# Nanobody mutations against an Exiguobacterium DUF4304 protein

Target, a DUF4304 domain-containing protein from Exiguobacterium: MRSIRFLYIFELNDVKENLMLSQQRKDMITILKREVVPYLRSQQFQGSFPHFRRLQSDQIDLITFQFNRHGGSFIIELAQASAAGFQTYWGEQITPQKMTAHDVDVDARRRLGSHSSYEDGIWFSYESAQSEQDYIRVAQQVIASFEQDVSHGAKK

Starting nanobody (VHH): EVQLVESGGGLVQPGGSLTLSCAASGSGYKADSMAWYRQAPGKKRELVAEIDYYGSTYYMDSVKGRFTISRDNAKNSVYLQMNSLRAEDTAVYYCAAIKDIDYDSYPDHWGQGTLVTVSS

Backbone model:
């Protein structure tokens, strides 16, 4: 009989790897909430992580942080929609206060770092992060990318 | 309603190749990500490969370098090129569509499956 210790060790390594990836994601989210969300607030975005909204006169700007389900990175979805909100195909009205970038069809959204819905954006990687400063560096990259963005960035 | 229709399965010898295809039909549905899963007899269904709208891919370790996932957004279709097939690749292969990618996302739609048998 093949050793049950071997199978147990193999399964433990898989669980340990998954716990490390989950902890890395939690650490990244903690730093994004601390370092990036205040920047978004200063740019008049409201809401709570991962979804943010900025109401303008006839449109609403939408930001959604979308994490790689396989770990180690995230992208930021950007969208714009009518300030009147969105009506689902079954008749439910989604108010501007509840909209997310995911309510906009994938071919009409844009990723931060791109200029169109047909281009990929920046994949912000924290896979190699080993310290708080590594996560802060990723957050600084996010802010810099927002500052250069024409529709969801800083008004100068 | 969205329907996923797989094709391309069959019997193939070890070392052979197959191309699986899957098309999503219905009311202009546009998946954020599409994926191939497989299930061998007596085993749990497992993710084989996944591709997002922009072409970013994921592969399970045992198929890296042998399988290639691709998609055609205009046709709302996903493909799996399977090369250097091994007996352990024998399974029912399922196409899956995922509306929004998140670390906890589960596929919203599944195909009926197509059987791949790798045997001498």
């Amino acid at each position: 009989m093949r050793s049950i210790r071997f199978l147990y060790i193999f399964e433990l390594n898989d669980v340990k790897e998954n716990l490390m990836l989950s902890q890395q994601r939690k650490d990244m989210i903690t730093i994004l909430k601390r370092e990036v969300v205040p920047y978004l607030r200063s740019q008049q975005f409201q809401g709570s992580f991962p979804h943010f909204r900025r109401l303008q006169s006839d449109q609403i700007d939408l930001i959604t942080f979308q994490f790689n389900r396989h770990g180690g990175s995230f992208i930021i979805e950007l969208a714009q929609a009518s300030a009147a909100g969105f009506q689902t195909y079954w008749g439910e009205q989604i108010t501007p206060q509840k909209m997310t970038a995911h309510d906009v069809d994938v071919d009409a959204r844009r990723r931060l770092g791109s200029h169109s819905s047909y281009e990929d954006g920046i994949w912000f990687s924290y896979e190699s992060a080993q310290s708080e400063q590594d996560y802060i560096r990723v957050a600084q990259q996010v802010i810099a990318s927002f500052e250069q963005d024409v529709s969801h960035g800083a008004k100068k | 309603e969205v329907q996923l229709v797989e094709s391309g399965g069959g019997l193939v010898q070890p070392g052979g190749s197959l191309t699986l295809s899957c098309a999503a039909s219905g009311s202009g549905y546009k998946a954020d990500s599409m994926a191939w899963y497989r299930q061998a007899p007596g085993k749990k269904r497992e993710l084989v490969a996944e591709i997002d709208y922009y072409g970013s891919t994921y592969y399970m370790d045992s198929v890296k370098g042998r399988f290639t996932i691709s998609r055609d957004n205009a046709k709302n279709s996903v493909y799996l090129q399977m090369n250097s097939l091994r007996a352990e690749d024998t399974a029912v292969y399922y196409c899956a569509a995922i509306k929004d990618i998140d670390y906890d996302s589960y596929p919203d739609h599944w195909g009926q499956g197509t059987l791949v048998t790798v045997s001498s």

The site is rich in charged residues and lies mostly on target loops, around Arg69 and His70, Val106 to Arg111, and Ser117 to Asp120. Gln66 on a strand and His102 on a helix also take part. All three of the nanobody's binding loops (CDRs) reach this surface. Numbering is sequential along each chain and follows no antibody scheme.

Every structure and outcome here is a prediction, with no affinity measurement behind it. Each candidate is built on and compared with the working design, the best so far.

## 1. Y58E and I101M

Binder Tyr58 in CDR2 rests on target His70, and Ile101 in CDR3 lies against target Gln66 and Arg69. The candidate ranks far lower than the starting design and is dropped. It has no reliable pose. Losing either the aromatic ring or the branched side chain could spoil the fit.

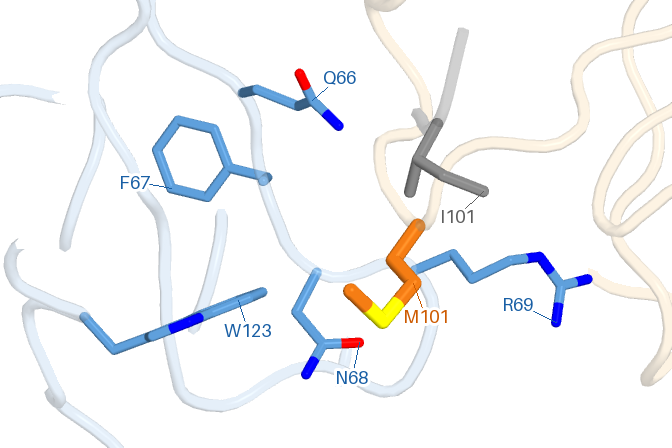
I101M near target Gln66 and Arg69, with the old side chain gray, the new one orange and target residues blue. Throughout, dashed lines are the polar contacts of just the one model drawn; the discussion ignores those that don't recur across predictions.

## 2. Y53L and D100W

Binder Tyr53 in CDR2 covers target Val106 and Asp107, while Asp100 in CDR3 touches target His102 and forms a salt bridge with Arg109. The pair is computed to be strongly unfavorable and is discarded. No dependable complex emerges to show whether the smaller leucine or the bulky, uncharged tryptophan is responsible.

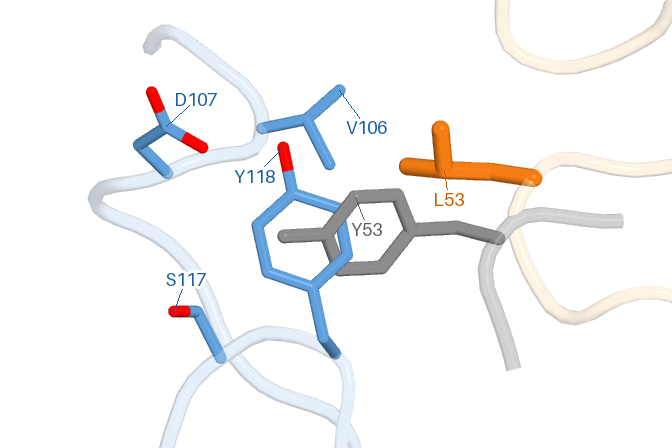
Y53L beside target Val106 and Asp107.

## 3. E50Y and Y103E

Binder Glu50 in CDR2 pairs with target Arg69 and hydrogen-bonds to His70. Tyr103 in CDR3 lies along target Arg25 and Arg69. These mutations are expected to reduce affinity sharply and are not kept. The binding mode is uncertain, but an acid at 103 apparently cannot make up for the two side chains removed.

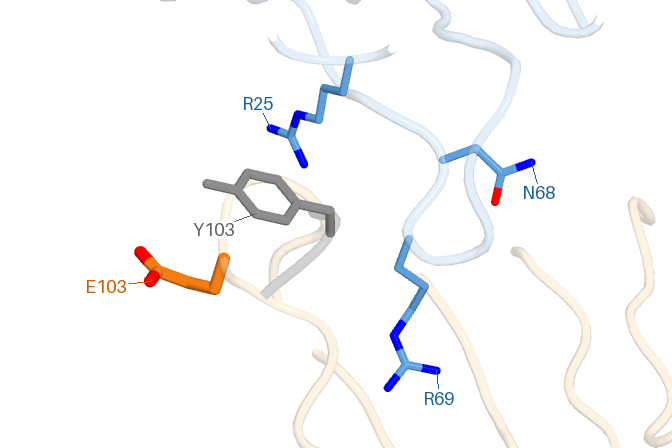
Y103E with target Arg25, Asn68 and Arg69.

## 4. Y53A and D102S

Binder Tyr53 sits against target Val106 and Asp107, whereas Asp102 in CDR3 only grazes target Phe67 and Arg69. The candidate ranks far lower, so the working design stands. It cannot be placed with confidence. Removing the ring at 53 is a plausible cause, though the lost charge at 102 may also matter.

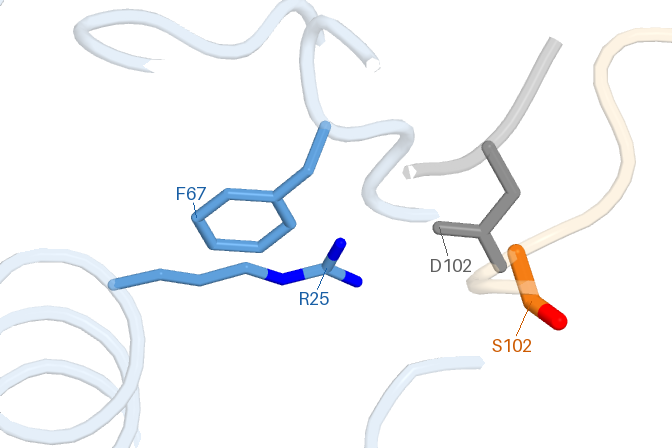
D102S near target Arg25 and Phe67.

## 5. Y53F and Y54K

Binder Tyr53 contacts target Val106 and Asp107. Its neighbor Tyr54 nestles against target Arg111, Tyr118, Glu119 and Asp120 and hydrogen-bonds to the Ser117 backbone. Changing both is computed to be highly unfavorable, and neither mutation is retained. No trustworthy pose results. Lysine might be repelled by target Arg111, but the missing hydroxyl at 53 cannot be excluded.

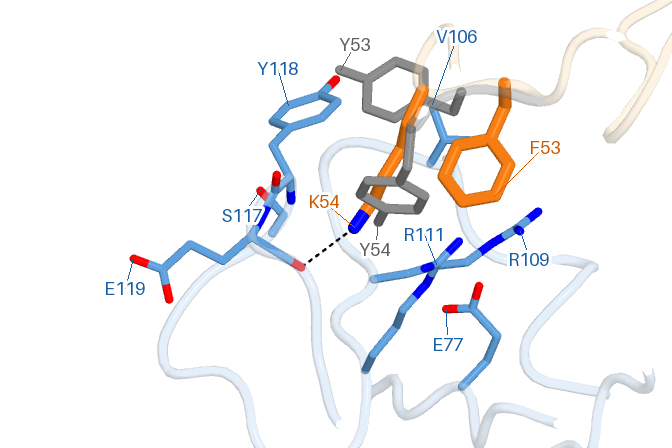
Y53F and Y54K among target Val106, Arg111, Ser117 and Tyr118.

## 6. Y58W

Binder Tyr58 leans on target His70. With tryptophan there, the candidate ranks about level with the working design, which keeps its tyrosine. Trp58 meets the same histidine, suggesting that either aromatic ring can supply this contact.

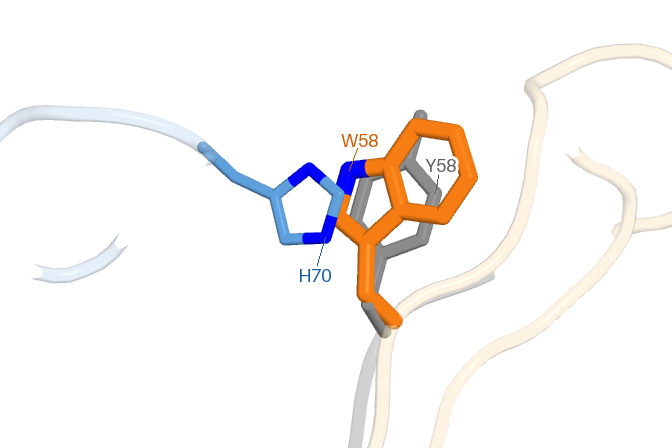
Y58W beside target His70.

## 7. Y54M

Binder Tyr54 contacts target Arg111 and the loop from Ser117 to Asp120. Methionine is expected to reduce affinity greatly and is rejected. This mutation alone leaves no credible pose. Methionine is hydrophobic but has neither a flat ring nor a hydroxyl, so tyrosine's packing, its hydrogen bond or both probably anchor CDR2.

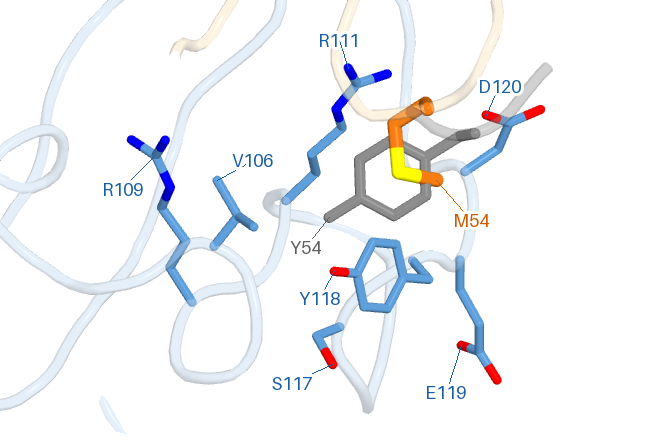
Y54M with target Arg111 and Ser117 through Asp120.

## 8. D100Y and I101Y

Binder Asp100 touches target His102 and pairs with Arg109, while Ile101 rests on target Gln66 and Arg69. The candidate ranks higher and becomes the working design.

Tyr100 keeps the His102 contact but gives up the salt bridge. Tyr101 lies across target Gln66, Asn68 and Arg69, hydrogen-bonding to Asn68 and the Arg69 backbone. Tyrosine may suit this polar surface because it combines broad packing with hydrogen bonding, although neither mutation can be credited alone.

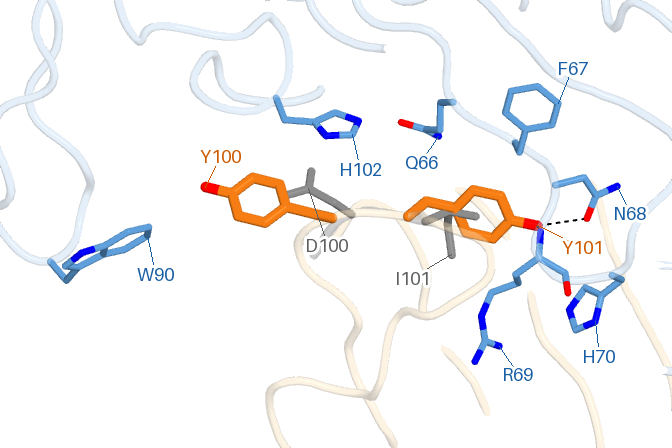
D100Y and I101Y near target Gln66, Asn68, Arg69 and His102.

## 9. K30R

Binder Lys30 in CDR1 lies against target Asp105 and Asp107, forming a salt bridge with the latter. Arginine is computed to be unfavorable, so lysine stays. Arg30 preserves the bridge but touches target Val106 in place of Asp105. Its broader tip may fit these acids less well despite carrying the same charge.

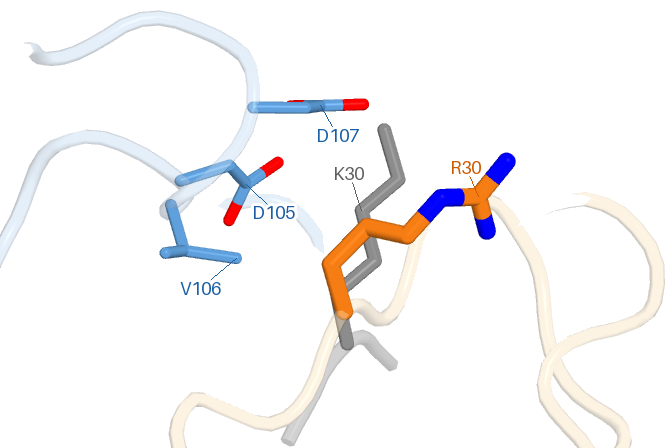
K30R beside target Asp105, Val106 and Asp107.

## 10. G28S and K30R

Binder Gly28 in CDR1 brushes target Tyr89 and Asp105, and Lys30 engages target Asp105 and Asp107. This pair ranks lower and is set aside.

Ser28 makes no lasting contact, and Arg30 holds only the bridge to Asp107. Binder Asp32 gains a hydrogen bond to target Gln66, but binder Lys99 loses its salt bridge with target Asp105. Both Arg30 candidates thus give up contact with Asp105, a possible shared cause.

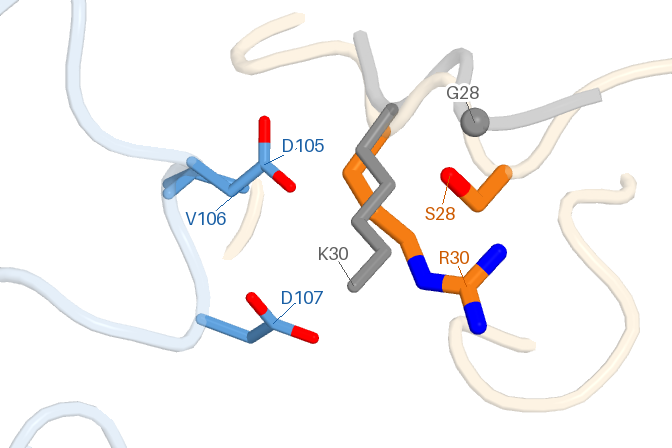
G28S and K30R with target Asp105 through Asp107.

## 11. Y101D

Binder Tyr101 spans target Gln66, Asn68 and Arg69, with hydrogen bonds to the last two. Aspartate is expected to enhance affinity, and it enters the working design.

The pose shifts, and Asp101 hydrogen-bonds through its backbone to target His102. Binder Tyr100 now reaches target Gln66, and target Arg25 trades its contact with binder Tyr103 for a salt bridge with binder Asp104. Since the new bond at 101 does not use the side chain, the benefit probably comes from CDR3 settling differently.

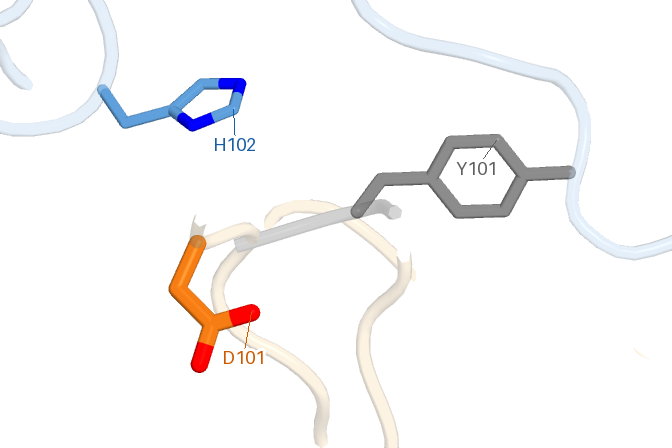
Y101D near target His102.

## 12. Y58W

In the shifted pose, binder Tyr58 still rests on target His70. Tryptophan is computed to be roughly neutral and is not adopted. Trp58 keeps that contact, and its larger ring finds no additional partner.

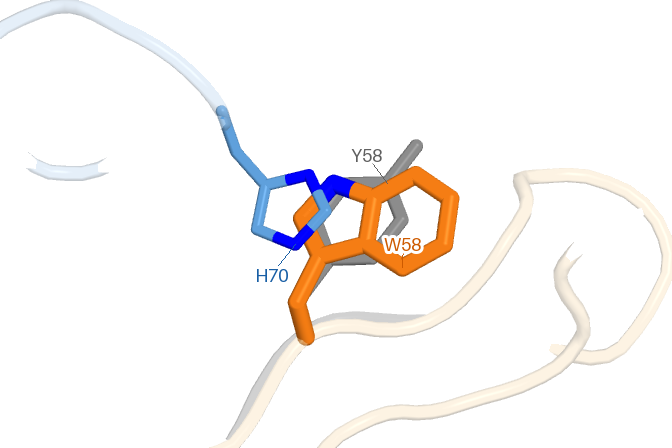
Y58W with target His70.

## 13. G28L and Y103W

Binder Gly28 skims target Tyr89 and Asp105, while Tyr103 now sits on target Ile29, Phe49 and Pro50. The candidate ranks lower, leaving the working design unchanged.

Leu28 finds no stable partner. Trp103 retains the hydrophobic patch, adds target Arg25 and Phe67, and hydrogen-bonds through its backbone to Arg25. These extra contacts do not explain the result. Both candidates that replace Gly28 fare worse, so its flexibility may matter, but neither isolates it.

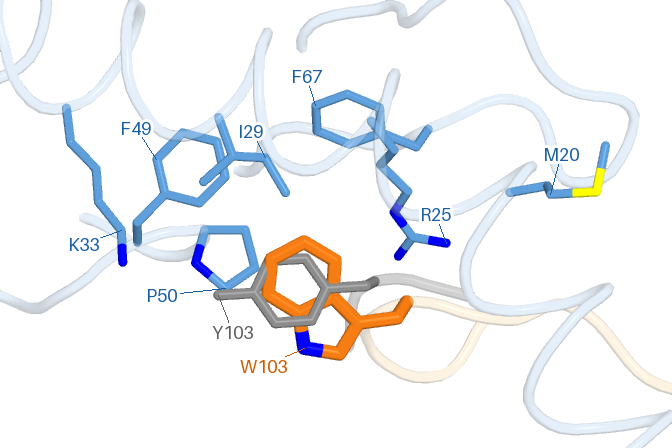
Y103W among target Arg25, Ile29, Phe49, Pro50 and Phe67.

## 14. D52P and Y100H

Binder Asp52 in CDR2 forms a salt bridge with target Arg111, and Tyr100 lies against target Gln66 and His102. The mutations are expected to reduce affinity severely, and both are dropped. There is no reliable pose to inspect. Proline removes the charge and could distort CDR2, while histidine offers less packing surface than tyrosine.

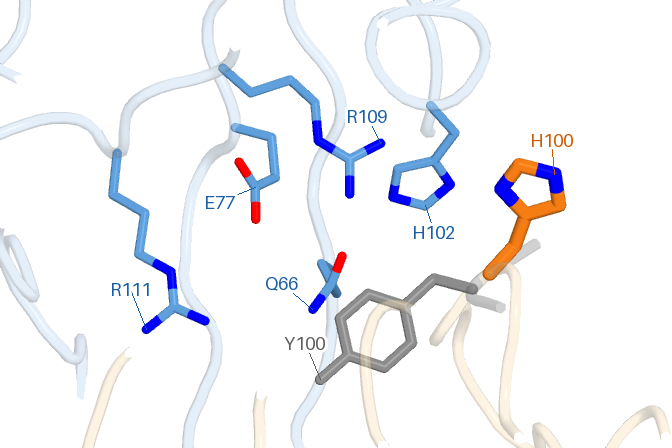
Y100H near target Gln66, His102 and Arg109.

## 15. Y29F

Binder Tyr29 in CDR1 packs against target Tyr89. Phenylalanine ranks about the same, and the working design retains tyrosine. Phe29 preserves the contact, although binder Lys99 no longer touches Tyr89. The hydroxyl at 29 seems to contribute little.

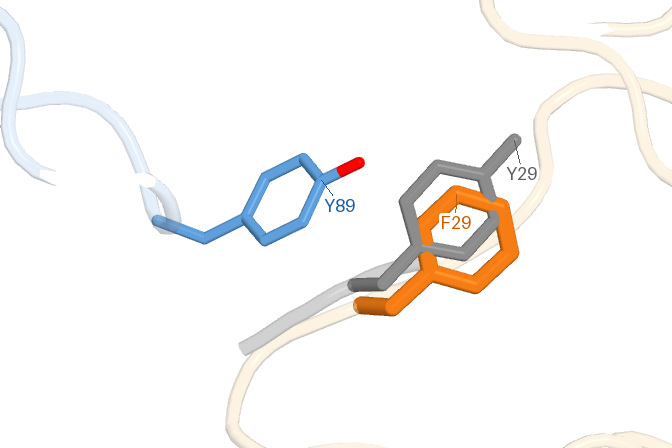
Y29F beside target Tyr89.

## 16. S56R and P107D

Binder Ser56 in CDR2 makes only glancing contact with target Asp120 and Trp123, and Pro107 in CDR3 has no consistent target partner. The combination is computed to be unfavorable and is not carried forward.

Arg56 pairs with Asp120 and rests on Trp123, but the pose moves. Binder Tyr103 and Tyr106 gain hydrogen bonds to the target backbone, while binder Lys99 loses target Tyr89 and Asp105, and binder Ser105 loses its backbone bond to target Arg69. Either the long arginine or the removal of a loop-stiffening proline could drive this exchange.

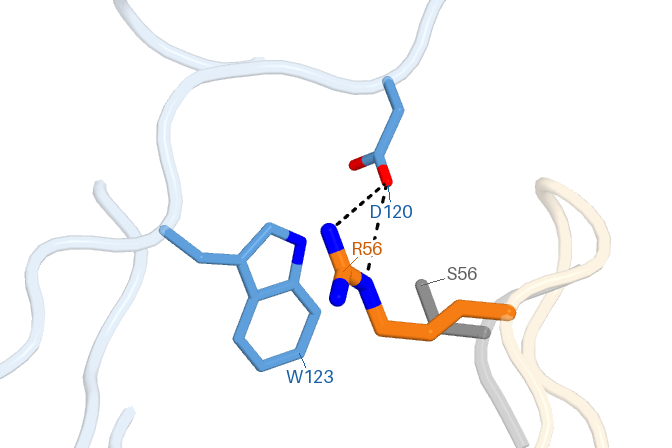
S56R with target Asp120 and Trp123.

## 17. S56N and Y58W

Binder Ser56 scarcely reaches target Asp120 and Trp123, and Tyr58 contacts target His70. The candidate ranks higher, and both mutations join the working design.

Asn56 hydrogen-bonds to Asp120 and lies against Trp123, while Trp58 stays on His70. Y58W alone is neutral on the same background in candidate 12, so the gain likely comes from Asn56, alone or together with Trp58. Its amide appears to provide reach that serine lacks.

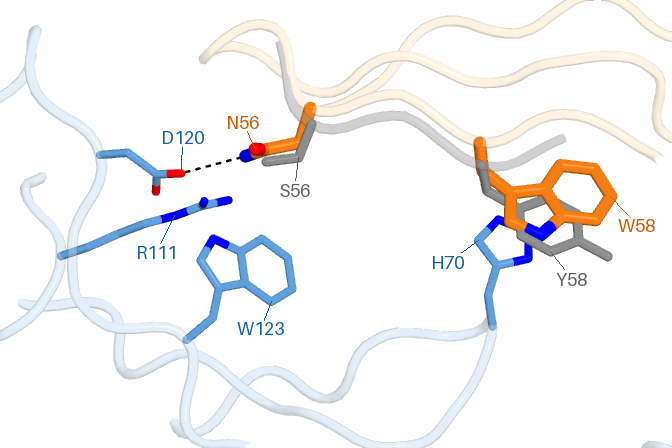
S56N and Y58W near target His70, Asp120 and Trp123.

## The resulting design

Candidate 17 is the best overall: EVQLVESGGGLVQPGGSLTLSCAASGSGYKADSMAWYRQAPGKKRELVAEIDYYGNTWYMDSVKGRFTISRDNAKNSVYLQMNSLRAEDTAVYYCAAIKYDDYDSYPDHWGQGTLVTVSS

It carries S56N, Y58W, D100Y and I101D relative to the start, ranks far higher than that design, and has a confidently predicted interface.

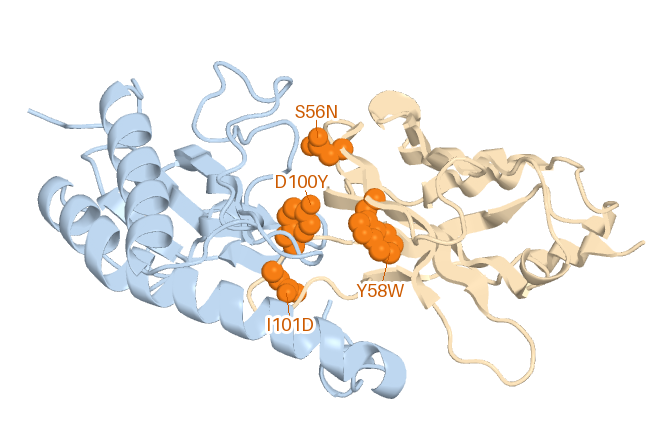
The whole final complex, with the target pale blue, the binder pale orange and side chains that differ from the start as orange spheres.

## What this target wants from a binder

The predictions favor matching the target's charges one by one. Binder Asp32, Glu50, Asp52 and Asp108 pair with target Arg109, Arg69, Arg111 and Arg5, respectively. Binder Lys30 and Lys99 meet target Asp107 and Asp105, with lysine preferred over arginine at 30.

Aromatic binder residues supply much of the packing. Tyr54 has the clearest support, while Tyr53 and Tyr100 are tested only in paired mutations. Position 29 accepts tyrosine or phenylalanine, and 58 accepts tyrosine or tryptophan. Compact polar residues are favored at two binder positions: asparagine at 56, alongside Trp58, and aspartate at 101, probably for its effect on the pose.

The predictions argue against removing the ring at 54 and, less conclusively, against replacing binder Gly28, Glu50, Asp52, Tyr53 or Pro107. They also caution against choosing bulky residues just to add contacts, since the candidates with Trp103 and Arg56 gain partners yet rank lower.